The target is a bacterial transcriptional regulator of the XRE family. The site addressed by the binder, an antibody Fv, combines the target's N-terminal end with a loop and helix further along the chain.

Target sequence: MKTLGDTLKCAREEKELILRKVAAEVDIDQSLISKFEKNERKPTMEQIVRLAKFYGLPESELIINWYSEKIAEELKYTESTSEILKVAEEKINYYKAQENGK

Starting design: VH: QVQLQESGPGLVKPSQTLSLTCSFSGFSLSTFGVAVGWIRQPSGKGLEWLAYIYYDDQKYYNPSLKSRLTISKDTSKNQVSLKITSVTAADTAVYFCARKILLPFAYWGQGTLVTVSS VL: DIQMTQSTSSLSASVGDRVTITCRASQRIGVVLAWYQQKPGKAVKLLIYYASRLESGVPSRFSGSGSGTDYTLTISSLQQEDFATYFCQQSWLSPPTFGQGTKLEIK

Folding the sequences together gives this model.
Amino acid sequence: MKTLGDTLKCAREEKELILRKVAAEVDIDQSLISKFEKNERKPTMEQIVRLAKFYGLPESELIINWYSEKIAEELKYTESTSEILKVAEEKINYYKAQENGK
Amino acid sequence: QVQLQESGPGLVKPSQTLSLTCSFSGFSLSTFGVAVGWIRQPSGKGLEWLAYIYYDDQKYYNPSLKSRLTISKDTSKNQVSLKITSVTAADTAVYFCARKILLPFAYWGQGTLVTVSS
Amino acid sequence: DIQMTQSTSSLSASVGDRVTITCRASQRIGVVLAWYQQKPGKAVKLLIYYASRLESGVPSRFSGSGSGTDYTLTISSLQQEDFATYFCQQSWLSPPTFGQGTKLEIK
């Protein structure tokens, strides 16, 4: 699935569910679920976990799409994106090393 | 480097259970987002996806075959197994295992032929 | 299920030719389409993903295009090692499904 929104919409349609039924089961407003599916709003991590559990979707794939789409939106008008992402990975590794050294 | 290798019985009699094992190296099935799947190809025919299993033990099956399939993993041995019950001649195929992370199957094994015959 | 159709099962060509292989989906698949190369006795190789993205290590003579329901794989100058069977696969909806394959043979 290409986007997070597409993934949620396809999952709902494969189960032949209307938005109202999904909203009731996951305790998320119906209009907000519609916005998630259209990529107009991003769910919170808690909402992703609830949606993944309800649909039986691989939670890791939703999380990867959420972060990658957020990062892409931040960088879409920026030059040198490859170097930025390389340095970001180096910083992530550094932060993880400090945490393990406690 | 990522490598996958299938092993299977070669020959299985009709109505029996076909058991397949995928052994892999160069990655762990404990890694976030990793999945291993099974795809088969009957002689002279196209590819058919069977199942995949994720690092967190979530399992997905082809709906047309789901009642006959069981996928499992042994993360410590770097192995994924597939069982197909009540086999017929239609299950004669080359069976492949492959790894995915979100994207399509990027790494495949070489395949193992299984023939269902009396 | 989404049906993937490769209308040509076999195609003959000579080294140096430009070759185009087509794939049609039974519904729109949002460019979530991959192309694979299969040779006897070898592991299947991913060539193209998202319809047009070249996989790392794949020669630049391979390219993909398409949208909606119609997709193509192009080999701009055919090499000896390119004689193989080529499959398309959609990942837009579960289950992922494959085309029947197009065998590219020496003319």

All structures are models, and whether an edit strengthens, weakens or maintains binding is computed rather than measured. Binder residues carry H: for the heavy chain or L: for the light chain and are numbered sequentially along each; target residues have no prefix. The light chain faces Met1, Lys2 and the helical residues Asp6, Cys10 and Glu14. The heavy chain faces the loop from Gly56 to Pro58 and the helical stretch from Glu59 to Asn65. Each variant is built on and compared with the template, the best design so far.

## Variant 1

The edits are H:phenylalanine 32 to serine and H:glycine 33 to glutamine. The phenylalanine rests against Ser60, Ile63 and Ile64, while the glycine only grazes Ser60. The pair is predicted to be harmful and is dropped. No reliable model of the complex emerges. Lost hydrophobic contact with the isoleucines, crowding by the glutamine, or both may be responsible.

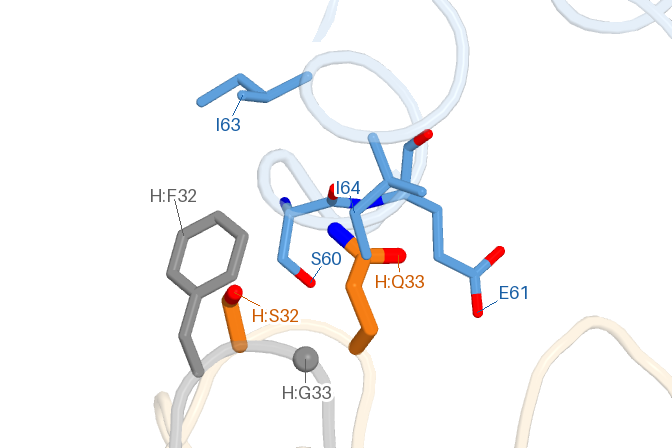
H:phenylalanine 32 to serine and H:glycine 33 to glutamine are overlaid on the template's pose, with old side chains gray, new ones orange, and target Ser60, Glu61, Ile63 and Ile64 blue. These views use one predicted model apiece and draw its polar contacts as dashes; the description keeps to bonds found in a majority of the models.

## Variant 2

H:tyrosine 60 to phenylalanine accompanies H:leucine 102 to valine. The tyrosine hydrogen-bonds to the Gly56 backbone and lies against Pro58, and the leucine contacts Glu61. This combination is predicted to be helpful and becomes the template. H:Phe60 covers Leu57 and Pro58, H:Val102 touches Glu61 and Ile64, and H:Gln58 gains hydrogen bonds to the backbone of Leu57 and Glu59. Removing the hydroxyl may let the binder settle more closely against the target loop, although this variant does not separate the edits.

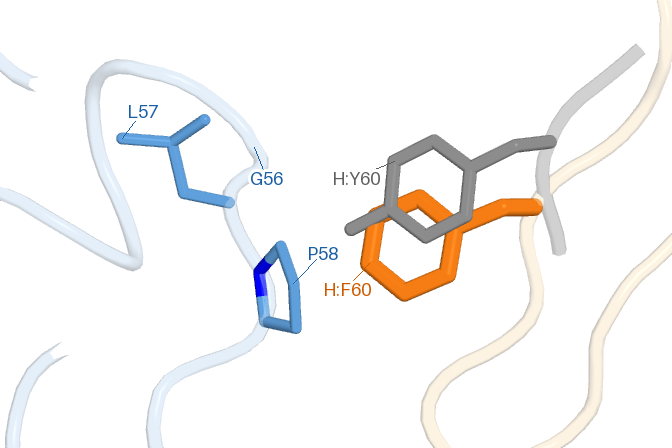
H:tyrosine 60 to phenylalanine is shown beside Gly56, Leu57 and Pro58.

## Variant 3

The single edit is L:valine 32 to aspartate, at a residue that leans on Lys2. It is predicted to be helpful and is carried forward. The aspartate keeps that contact and adds a hydrogen bond to the Lys2 backbone. Nearby, L:Val31 now touches Met1, while L:Gly30 loses its backbone hydrogen bond to Met1. A carboxylate probably suits this spot because it can accept a hydrogen bond from the backbone and complements the local positive charge.

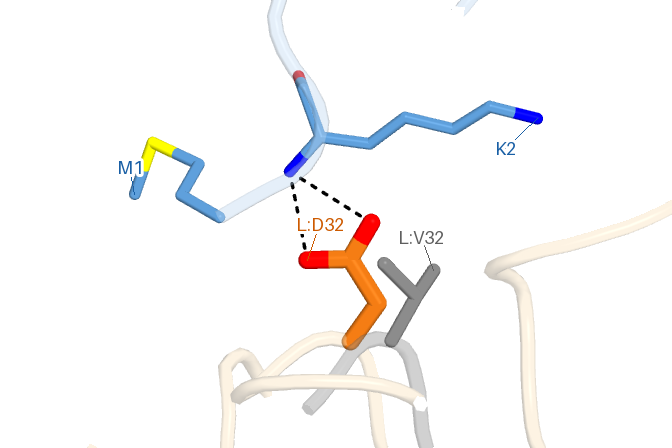
L:valine 32 to aspartate is shown with Met1 and Lys2.

## Variant 4

H:valine 102 to tryptophan is paired with L:aspartate 32 to threonine. The valine sits against Glu61 and Ile64, and the aspartate bonds to the Lys2 backbone. Predicted to be very harmful, the pair is discarded. The binder cannot be placed with confidence. Tryptophan may be too large for the space beside the helix, and threonine may not reproduce the aspartate's bond.

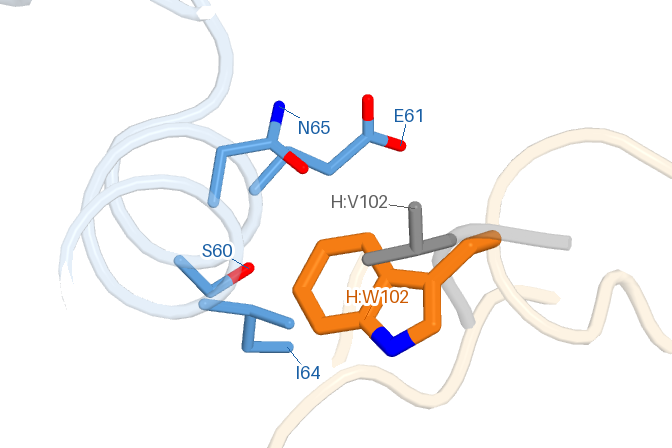
H:valine 102 to tryptophan is overlaid on the template's pose near Ser60, Glu61, Ile64 and Asn65.

## Variant 5

This variant combines H:tyrosine 54 to asparagine with L:aspartate 32 to glycine. The tyrosine lies across Pro58 and Glu61 and hydrogen-bonds to the latter; the aspartate holds Lys2. Together the edits are predicted to be very harmful, and the template stands. The modelled arrangement is too uncertain to read, but each edit removes a side chain that both packs and hydrogen-bonds, so either could contribute.

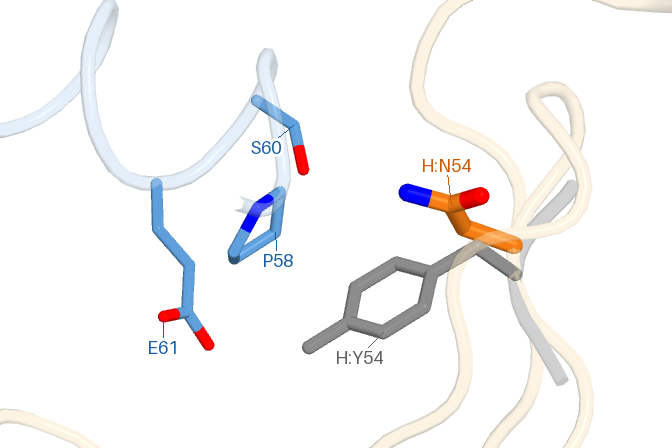
H:tyrosine 54 to asparagine is shown with Pro58, Ser60 and Glu61.

## Variant 6

H:tyrosine 54 to lysine alone replaces the ring that meets Pro58 and Glu61. The edit is predicted to be very harmful and is not kept. No dependable structure results. Although lysine could in principle pair with Glu61, a flexible charged chain apparently cannot stand in for the flat ring and its hydroxyl.

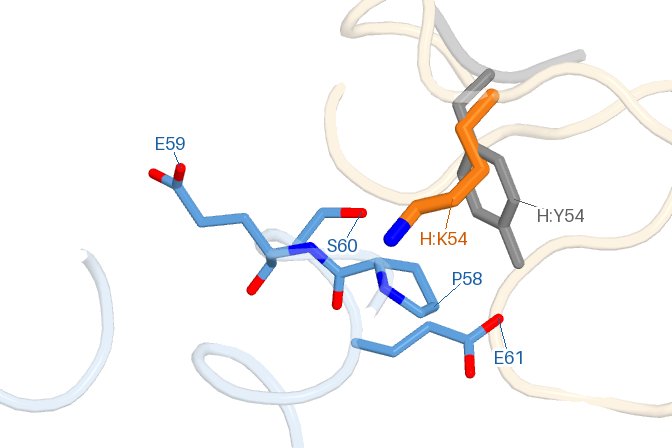
H:tyrosine 54 to lysine is overlaid on the template's pose beside Pro58, Glu59, Ser60 and Glu61.

## Variant 7

The edits are H:tyrosine 55 to phenylalanine and H:lysine 100 to arginine. The tyrosine touches Ser60, and the lysine forms a salt bridge with Glu61. The pair is predicted to be harmless, with no clear gain, so the template is unchanged. Both contacts persist, suggesting that this hydroxyl is dispensable and that either basic residue can serve Glu61.

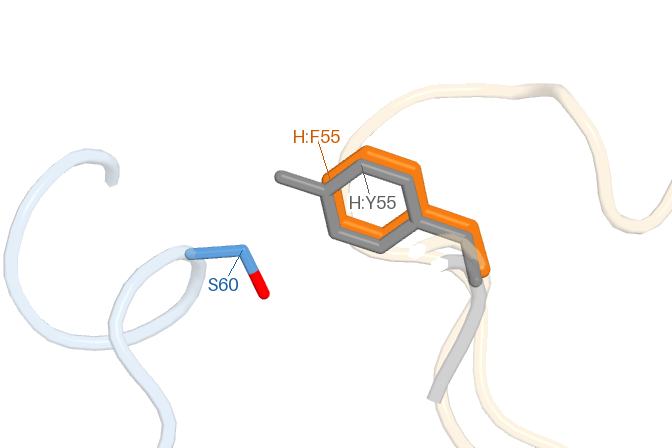
H:tyrosine 55 to phenylalanine is shown next to Ser60.

## Variant 8

H:tyrosine 55 to histidine comes with H:leucine 103 to serine. The tyrosine rests on Ser60, whereas the leucine has no consistent contact with the target. The edits are predicted to be helpful, and both enter the template. H:His55 only brushes Ser60, and H:Ser103 makes no lasting contact either. The contacts do not explain the gain, and neither edit can be credited alone.

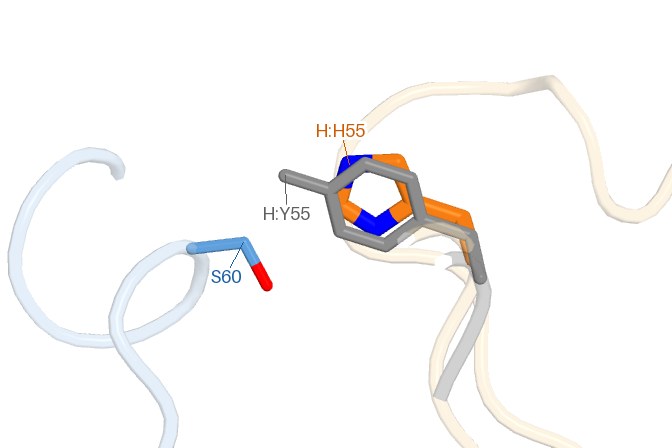
H:tyrosine 55 to histidine is shown next to Ser60.

## Variant 9

Here H:phenylalanine 60 to leucine joins L:leucine 93 to glutamate. In the template, H:Phe60 covers Leu57 and Pro58, and L:Leu93 touches Cys10. The combination is predicted to be harmful and is set aside. H:Leu60 retains only Pro58, and L:Glu93 lies close to the likewise negative Glu14. Reduced packing and charge repulsion are both plausible causes.

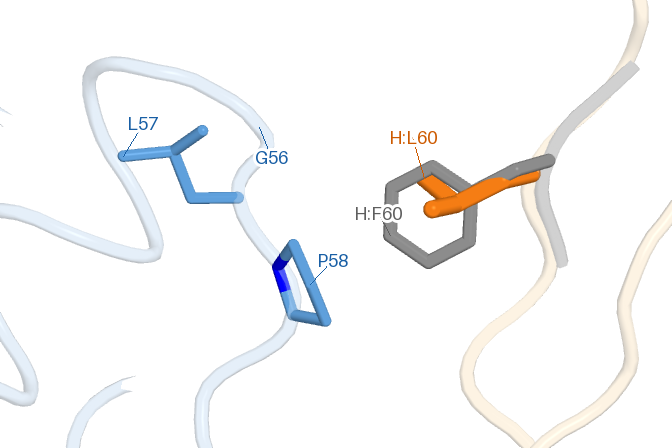
H:phenylalanine 60 to leucine is shown beside Gly56, Leu57 and Pro58.

## Variant 10

H:tyrosine 54 to valine is made together with L:aspartate 32 to glycine. The tyrosine engages Pro58 and Glu61; the aspartate, in this template, touches Met1 as well as bonding to Lys2. Predicted to be harmful, these edits go no further. H:Val54 merely skims Ser60, and L:Gly32 has no stable contact. The loss of packing and hydrogen bonding on both chains probably accounts for the result, in unknown shares.

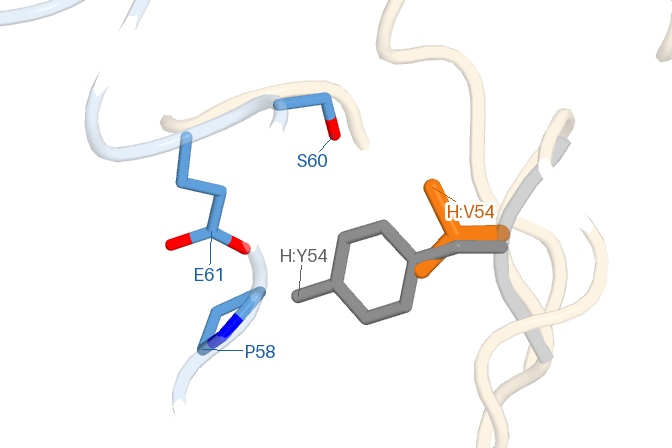
H:tyrosine 54 to valine is shown with Pro58, Ser60 and Glu61.

## Variant 11

L:tryptophan 92 to valine alters a residue that spans Lys2, Asp6 and Cys10 and hydrogen-bonds to Lys2 through its own backbone. The edit is predicted to be harmful, so tryptophan stays. Valine preserves the backbone bond but none of the packing, which suggests that the broad indole surface matters in its own right.

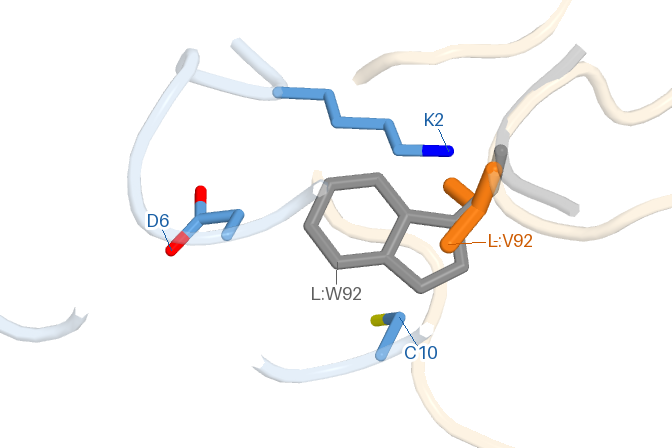
L:tryptophan 92 to valine is shown with Lys2, Asp6 and Cys10.

## Variant 12

H:lysine 100 to alanine replaces the salt-bridge partner of Glu61. This edit is predicted to be very harmful and is rejected. The complex is no longer modelled with confidence. Given the tolerance of arginine in variant 7, the likely requirement is a positive charge that reaches Glu61.

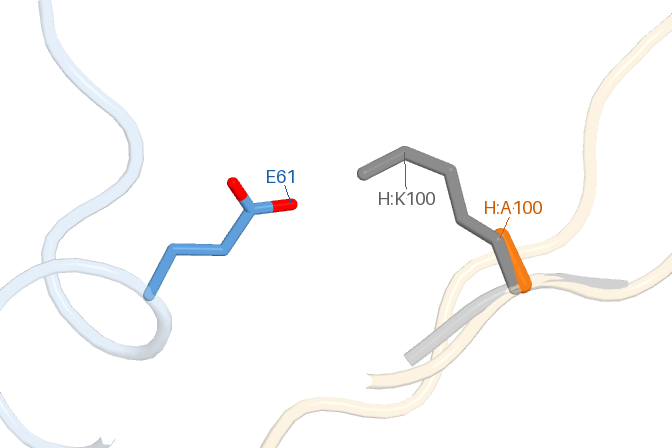
H:lysine 100 to alanine is overlaid on the template's pose beside Glu61.

## Variant 13

The edits are H:valine 102 to isoleucine and L:tyrosine 50 to histidine. The valine contacts Glu61 and Ile64, and the tyrosine contacts Met1. The pair is predicted to be harmless but does not displace the template. Each new residue keeps the same partners, so both positions appear to accept a side chain of similar shape.

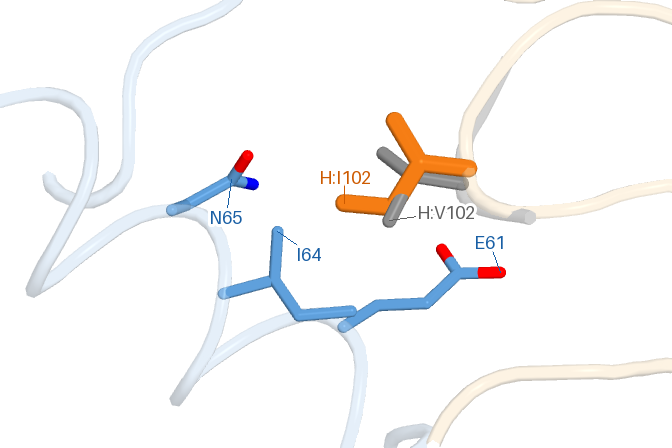
H:valine 102 to isoleucine is shown with Glu61, Ile64 and Asn65.

## Variant 14

H:glutamine 58 to glutamate is combined with L:aspartate 32 to serine. The glutamine lies on Pro58 and bonds to the backbone of Leu57 and Glu59, while the aspartate engages Met1 and Lys2. The variant is predicted to be very harmful, and neither edit is retained. Its position on the target is uncertain. Glutamate cannot donate hydrogen bonds as the amide does and may be repelled by this acidic stretch; serine may be too short to hold Lys2.

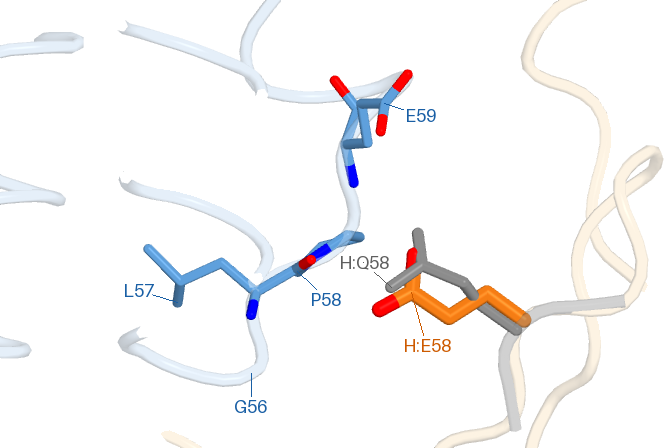
H:glutamine 58 to glutamate is overlaid on the template's pose near Gly56, Leu57, Pro58 and Glu59.

## Variant 15

H:valine 102 to leucine restores the starting residue at a position touching Glu61 and Ile64. It is predicted to be harmless, and the template keeps valine. Leucine makes the same contacts. This hints that the gain in variant 2 comes mainly from H:Phe60, although the surrounding sequence now differs.

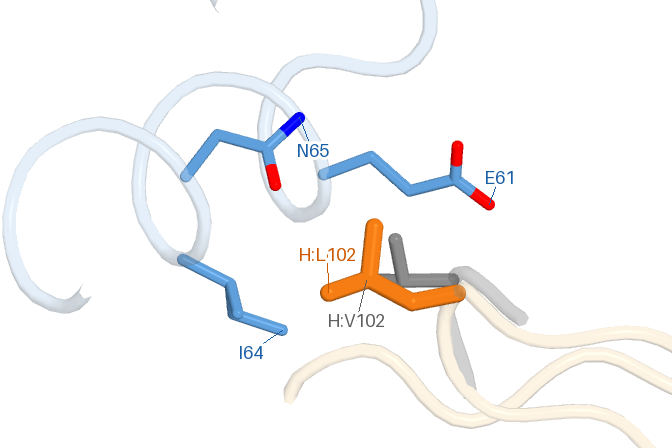
H:valine 102 to leucine is shown with Glu61, Ile64 and Asn65.

## The resulting design

The best design overall is variant 8, which differs from the start by H:His55, H:Phe60, H:Val102, H:Ser103 and L:Asp32. It is predicted to bind far better than the start, and its interface is modelled with moderate confidence.

Final design: VH: QVQLQESGPGLVKPSQTLSLTCSFSGFSLSTFGVAVGWIRQPSGKGLEWLAYIYHDDQKFYNPSLKSRLTISKDTSKNQVSLKITSVTAADTAVYFCARKIVSPFAYWGQGTLVTVSS VL: DIQMTQSTSSLSASVGDRVTITCRASQRIGVDLAWYQQKPGKAVKLLIYYASRLESGVPSRFSGSGSGTDYTLTISSLQQEDFATYFCQQSWLSPPTFGQGTKLEIK

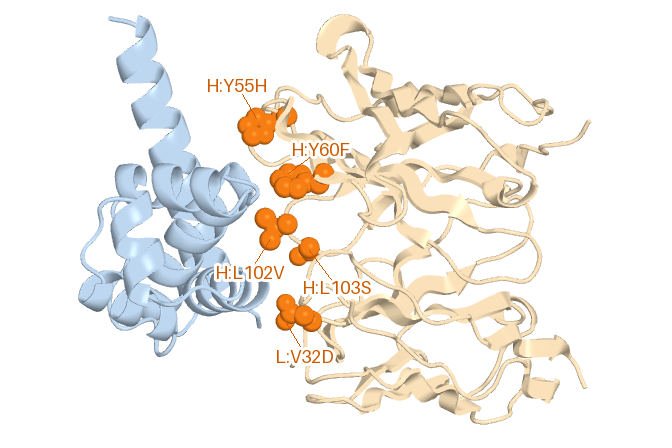
The whole final complex is shown with the target pale blue, the binder pale orange and the side chains that differ from the start as orange spheres.

On the heavy chain, the predictions favor meeting Glu61 with lysine or arginine at H:100 and with tyrosine at H:54. Along the target loop they favor phenylalanine at H:60 and a neutral, hydrogen-bonding glutamine at H:58, and over Ile63 and Ile64 a phenylalanine at H:32, though the evidence for these three comes from paired edits. H:102 accepts valine, leucine or isoleucine. H:His55 and H:Ser103 are favored together, for no evident structural reason.

On the light chain, the predictions favor aspartate at L:32 against the Lys2 backbone, a broad tryptophan at L:92, and probably a nonpolar residue at L:93 beside Cys10. They argue against removing the charge at H:100 or the rings at H:54 and L:92. Less certainly, they also disfavor a very bulky residue at H:102 and acidic residues at H:58 or L:93, where the target already presents glutamates.